# Designing a minibinder against acyl-coenzyme A thioesterase THEM4

The target is acyl-coenzyme A thioesterase THEM4 from Bacteroidota: MKKKIINPFNNLDNPCFGCSVRNDAGLKMEFWDNGEGLVTEWAPRPEFQGYVGVLHGGIQATLLDEIASWTVYVKAGTAGVTSSMEVRYLRPVYLSRGPLHIVSRLDKREEKLAVIHTGLYDARQQLCTEARVQYFLFPEHIAREKYFYPGKKAFYGKDLT

The starting binder is: DDDDAFFRAFLFFFNLAHSLAVISGEPVTVRVTFVYDDDDDDDDGGEYIFIFRFADGRTFTAIFRV

Here is the predicted structure of the unmutated complex.
């Protein structure tokens, strides 16, 4: 059974492009924890196309980076910054083949490093794009002090105060 | 605005790789490295450096000051 991930930043004045409900131009991603990693479903919108009918490749990379950063929050237990991304574009993502299924898993966790594997599937269950995203991890106390990280627990079924 | 320029470059270079895959009909891999440098000798600000490396060996570098 998958658990919905709470966005603990919704009470901040934070217009995050990827996940803020307050950014009308943004992606408004939501995430669920299925035990192995995170999953989300996302419907492509016409304003994000590149070629007519095809989801912009930069938006695809943004979706994959966003789910990876959330995987750091809840599986690595801290915040980090992306240090590298390796993206494979395998098949076009057609707007007519939404909603997309986007998945992640934590591949590797070291003291200062996380590697997240991500994949993006269309409604026909075709793997269209995948990424390996590497994060430099902050020590948790730095993440809390400087980057508003509320602790892992805040992402699972609790109100923030 | 440098934050807007940073995001536009991110979108542009990844979409360039995507466009190559669409046109060729073959998979394309691109790697980007983000370099954060606070030791710039110009001022207190830092730089973001994107290094996009395509599978065929081509690279593109973009530099942004924050």
């Amino acid at each position: 059974m998958k658990k919905k991930i709470i966005n603990p930043f919704n009470n901040l004045d934070n217009p995050c492009f990827g996940c803020s409900v307050r950014n009308d131009a943004g992606l408004k991603m939501e995430f669920w924890d299925n035990g192995e990693g995170l999953v989300t479903e996302w419907a492509p919108r016409p304003e994000f196309q590149g070629y007519v009918g095809v989801l912009h490749g930069g938006i695809q990379a943004t979706l994959l980076d966003e789910i990876a950063s959330w995987t750091v929050y809840v599986k690595a237990g801290t915040a980090g910054v992306t240090s590298s991304m390796e993206v494979r574009y395998l098949r076009p993502v057609y707007l007519s083949r939404g909603p997309l299924h986007i998945v992640s898993r934590l591949d590797k966790r070291e003291e200062k490093l996380a590697v997240i594997h991500t994949g993006l599937y269309d409604a026909r269950q075709q793997l269209c794009t995948e990424a390996r995203v590497q994060y430099f991890l902050f020590p948790e106390h730095i993440a809390r002090e400087k980057y508003f990280y509320p602790g892992k627990k805040a992402f699972y079924g609790k109100d923030l105060t | 605005d440098d934050d807007d320029a940073f995001f536009r470059a991110f979108l542009f270079f990844f979409n360039l790789a995507h466009s190559l895959a669409v046109i060729s009909g073959e998979p394309v891999t691109v790697r980007v490295t983000f370099v954060y440098d606070d030791d710039d000798d110009d001022d207190d600000g830092g730089e973001y450096i994107f290094i996009f490396r395509f599978a065929d060996g081509r690279t593109f570098t973009a530099i942004f000051r924050v």

All structures and effects described here are computed predictions, not measurements, and real binding may differ.

## The binder's first helix and first strand

What is the predicted consequence of the F14->G variant for binding to the target? Reduced binding. In the starting design, which is the first parent sequence, helix residue F14 rests against target A61, M85, V87 and Y89 and makes a backbone hydrogen bond to Y89. With glycine, the model cannot place the binder reliably. Losing the ring probably empties a hydrophobic patch, and glycine may also loosen the helix.

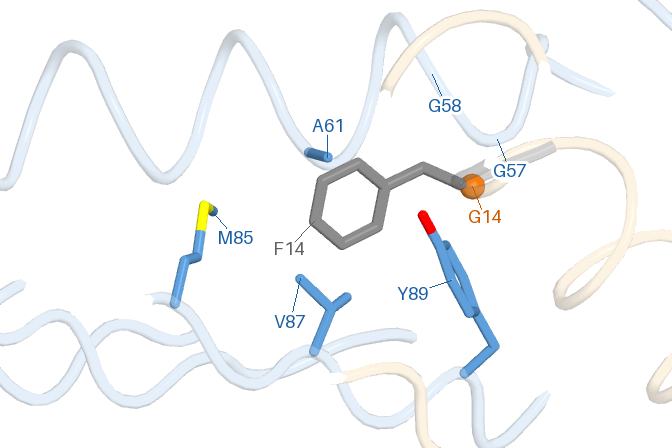
F14->G near target A61, M85, V87 and Y89, with the old side chain gray, the new one orange and target residues blue. In every panel, a dashed line is a polar contact in that particular model; the text counts only contacts that most of the models share.

Does predicted binding drop with V28->I and V30->T together? Yes, it drops. These valines in the binder's first strand pair backbone to backbone with target Y89 and V87, respectively. The variant has no dependable docked structure. Both new residues normally suit strands, so the cause is unclear, and neither can be blamed alone.

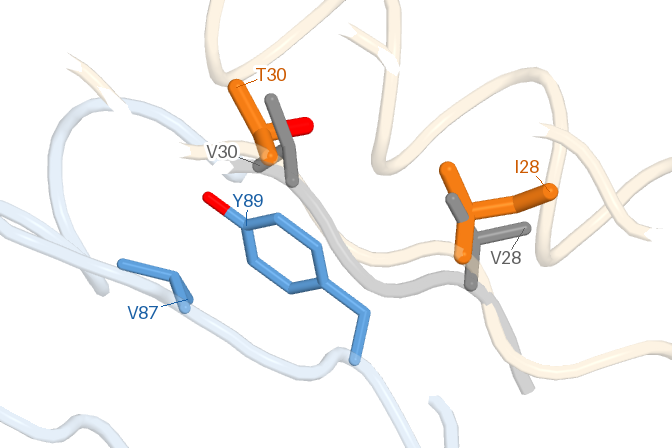
V28->I and V30->T beside target V87 and Y89.

Does L11->N improve or worsen predicted binding? Neither; it looks neutral. Binder L11 lies against target G58, whereas asparagine only grazes H56 and G58. Elsewhere, binder N15 gains a hydrogen bond to target H56 and I23 meets target Y51, while F7 leaves target F17. A hydrophobic side chain seems dispensable at position 11, but the parent sequence stays unchanged.

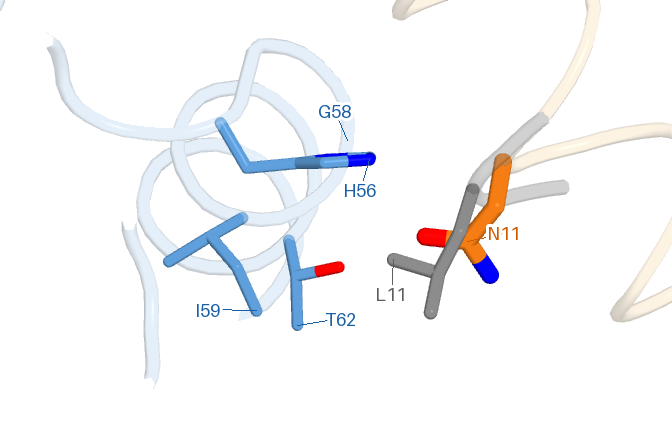
L11->N near target H56 and G58.

Is F14->S expected to increase the binder's affinity? No; a decrease is expected. As with glycine, no reliable binding arrangement emerges. Serine is small and polar, and probably cannot replace the ring's contact with target A61, M85, V87 and Y89. F14 stays.

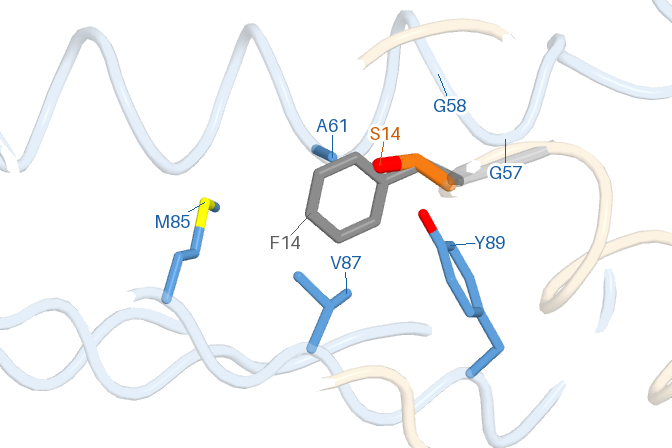
F14->S facing target A61, M85, V87 and Y89.

## The target's loops at Y89 and Y51

How does the A21->M substitution alter the modelled interaction? The interaction is enhanced. Alanine, late in the binder's helix, only brushes target Y89, while methionine extends along Y89, L90, R91 and P92. Its long, flexible side chain plausibly covers loop surface that alanine cannot reach, outweighing a lost contact between binder N15 and target G57. This variant becomes the parent sequence.

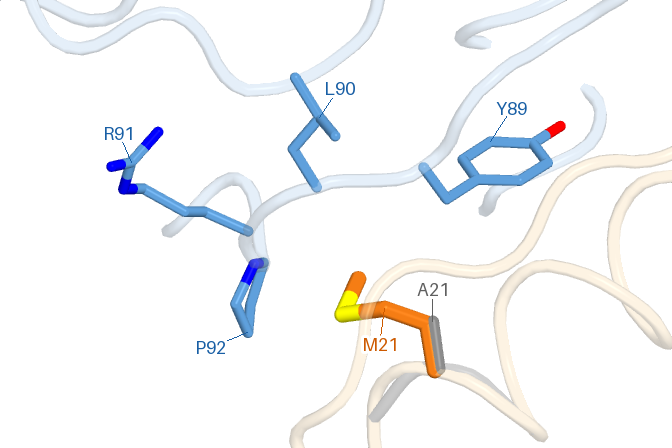
A21->M alongside target Y89, L90, R91 and P92.

Would I23->Y likely compromise the binder's hold on the target? Unlikely; the predicted hold stays about the same. Binder I23 hardly reaches target Y51. Tyrosine makes fuller contact, and binder S19 gains a hydrogen bond to Y51 as well. These additions bring no clear benefit, so I23 is retained.

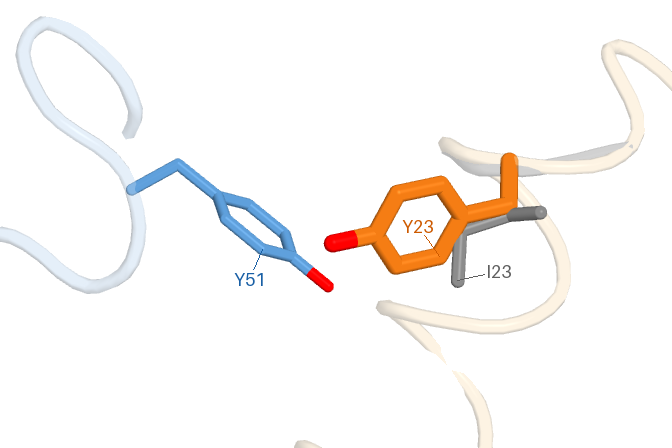
I23->Y next to target Y51.

What does the V22->I variant mean for predicted binding? Essentially unaltered binding. Binder V22 already touches target Y51, and isoleucine keeps that contact while also reaching P92. The extra methyl group fits but apparently adds little, and the parent sequence keeps valine.

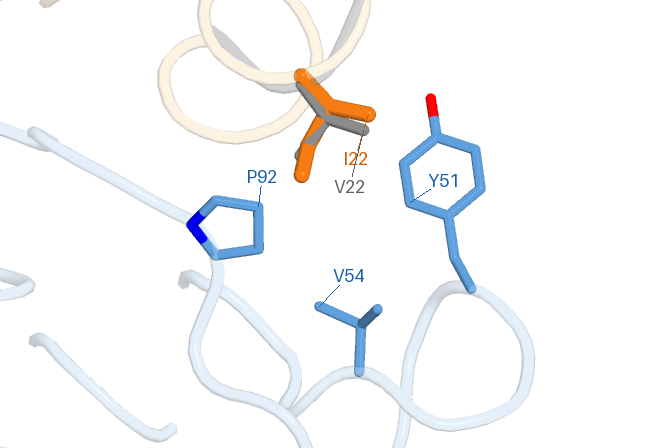
V22->I among target Y51, V54 and P92.

## Across from the target's helix

Does modelled binding drop with F14->W? Yes, it drops sharply. Tryptophan preserves the contacts of binder F14 and adds target G58, but binder F10, one helical turn away, loses target A61, T62 and M85. The larger ring seems to crowd its neighbor off the surface, and the variant is discarded.

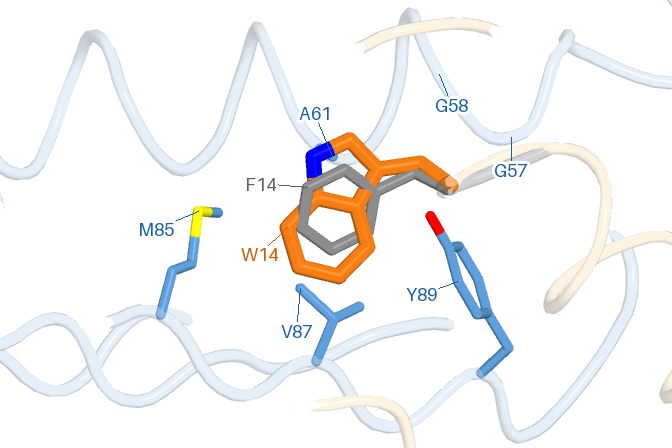
F14->W near target G58, A61, M85, V87 and Y89.

Is predicted binding better or worse with F10->S? Worse. Binder F10 covers target A61, T62 and M85, whereas serine makes no lasting contact. Although L11 gains target H56, F14 loses target Y89, and binder Y36 loses both target V81 and its hydrogen bond to the T82 backbone. The ring at position 10 may help seat the whole binder, and it is kept.

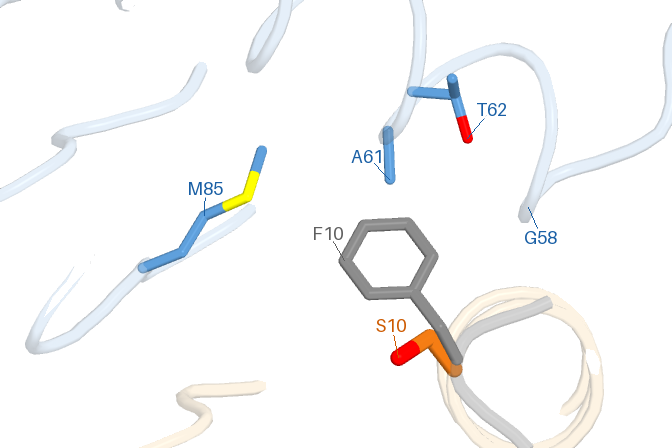
F10->S opposite target A61, T62 and M85.

Are L11->E and N15->D together expected to increase affinity? Yes, an increase is expected. Binder position 11 trades target G58 and I59 for H56. Like the asparagine before it, D15 touches target H56 and hydrogen-bonds to the G57 backbone, but it adds a hydrogen bond to H56 and closer contact with G57.

Acidic side chains may suit this histidine, especially if it carries some positive charge, though this variant cannot divide the credit between them. Binder F10, F34 and Y36 lose target T62, S84 and V81, respectively, yet both substitutions enter the parent sequence.

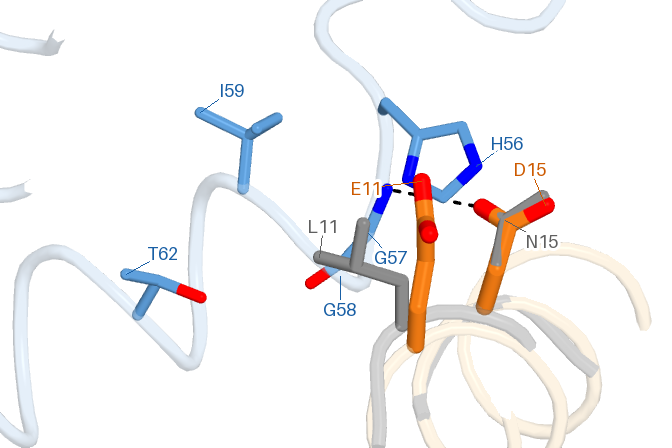
L11->E and N15->D around target H56, G57, G58 and I59.

## Along the target's loop and paired strand

How does S19->R change the predicted interaction? It leaves the interaction about the same. Serine and arginine at this binder helix position both lie against target Y51. The added length and charge find no new partner, and S19 remains.

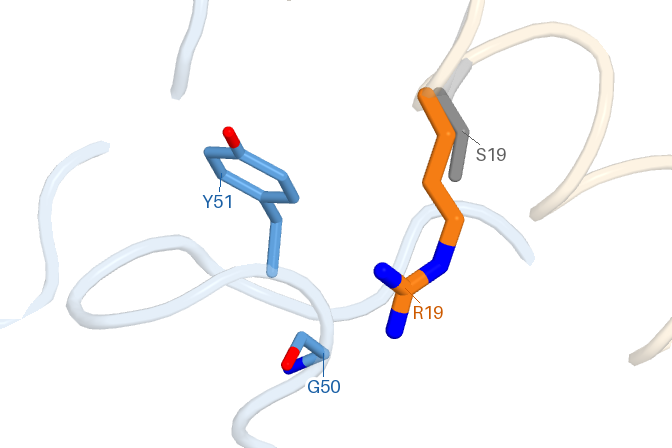
S19->R beside target G50 and Y51.

Would V32->I be likely to weaken the binder's grip? Unlikely; the modelled grip holds steady. Either residue in the binder's strand touches target M85 and pairs with its backbone. Both are branched, hydrophobic and well suited to strands, which may explain the tie. Valine stays.

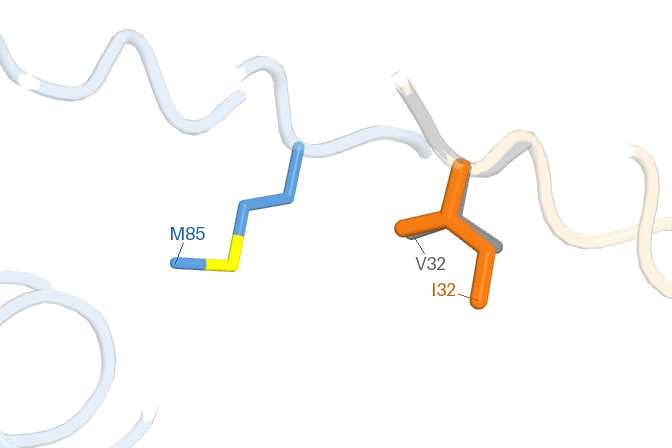
V32->I against target M85.

What binding consequence is predicted for the H18->N variant? Enhanced binding. Binder H18 sits against target G57 and Y89 and hydrogen-bonds to Q60. Asparagine keeps the G57 and Y89 contacts but bonds to the backbone of target L55 instead.

Binder V22 and I23 gain target V54 and Y51, respectively, while D15 loses its hydrogen bond to target H56 and S19 draws away from Y51. The compact amide may let the helix settle better against this loop. N18 joins the parent sequence.

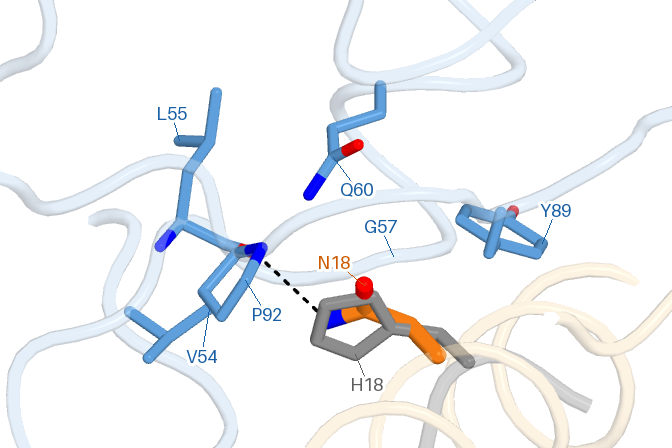
H18->N amid target L55, G57, Q60 and Y89.

Does predicted binding drop with E11->L? Yes, it drops. Restoring leucine swaps the contact with target H56 for one with G58. Binder F7 regains target F17, but N18 loses its hydrogen bond to the target L55 backbone. This isolates a benefit of glutamate in the current parent sequence, which keeps it. Since asparagine was no better than leucine earlier, charge may matter more than polarity alone.

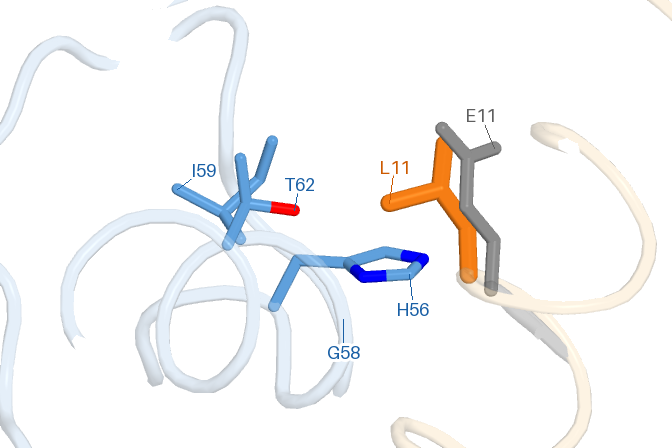
E11->L near target H56 and G58.

## The face around target V87 and Y89, and the Y51 loop

Does F14->M improve or worsen modelled binding? It improves it. Methionine keeps the contacts that binder F14 now makes with target A61, V87 and Y89, including the backbone hydrogen bond, while binder V32 loses side-chain contact with target M85. The contacts alone do not explain the gain. Perhaps a flexible hydrophobic chain fills space that glycine and serine leave empty, without tryptophan's crowding. M14 is carried forward.

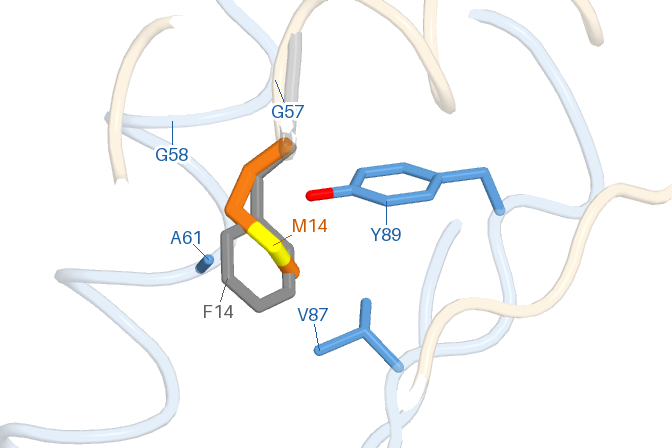
F14->M facing target A61, V87 and Y89.

Are M21->W and V32->A together expected to raise affinity? No; a large decrease is expected. In the parent sequence, M21 spans target Y89 through P92 and V32 pairs with the backbone of target M85. The variant cannot be docked with any certainty. Tryptophan may be too bulky for the loop, or alanine may weaken the binder's strand; the two effects cannot be separated, and neither substitution is kept.

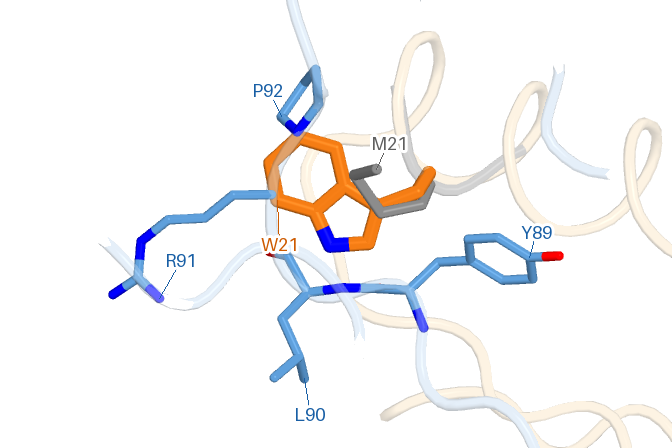
M21->W beside target Y89, L90, R91 and P92.

How does S19->R alter the predicted interaction in this later parent sequence? It leaves it largely unaltered. Binder S19 now only skims target Y51, whereas arginine leans on it and hydrogen-bonds to the G50 backbone. Binder V32 regains contact with target M85, but V22 loses target V54. The changes may offset each other, and serine is retained.

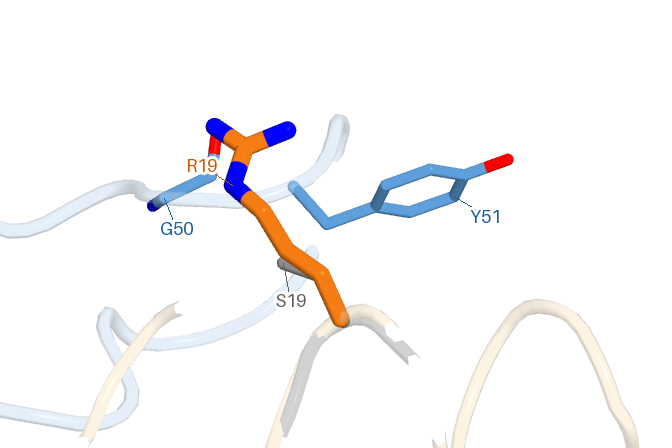
S19->R near target G50 and Y51.

## What the target wants from a binder

The best design carries L11->E, F14->M, N15->D, H18->N and A21->M, and is predicted to bind far better than the start, with a confidently modelled interface: DDDDAFFRAFEFFMDLANSLMVISGEPVTVRVTFVYDDDDDDDDGGEYIFIFRFADGRTFTAIFRV

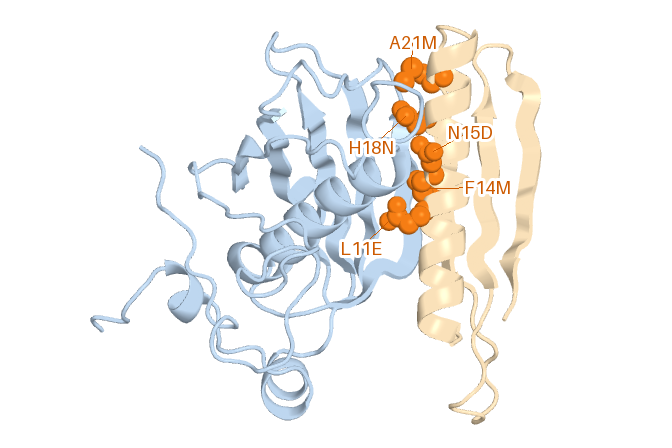
The final complex, with the target pale blue, the binder pale orange and side chains that differ from the start shown as orange spheres.

The predictions favor a binder that pairs a strand with the target's strand and lays a helix alongside. Binder V28, V30, V32 and F34 bond backbone to backbone with target Y89, V87, M85 and S83, respectively. On the helix, the favored hydrophobic residues are phenylalanine at 10 over target A61 and M85, methionine at 14 against A61, V87 and Y89, and methionine at 21 along Y89 through P92.

Near target L55, H56 and G57, the predictions favor polar side chains: glutamate at binder position 11, asparagine at 18 and aspartate at 15, although the last is never tested alone. Larger residues at binder positions 19, 22, 23 and 32 make little predicted difference.

The predictions argue against serine at binder position 10, against glycine, serine or tryptophan at 14, and against returning to leucine at 11. They also disfavor V28->I with V30->T, and M21->W with V32->A, though only as pairs.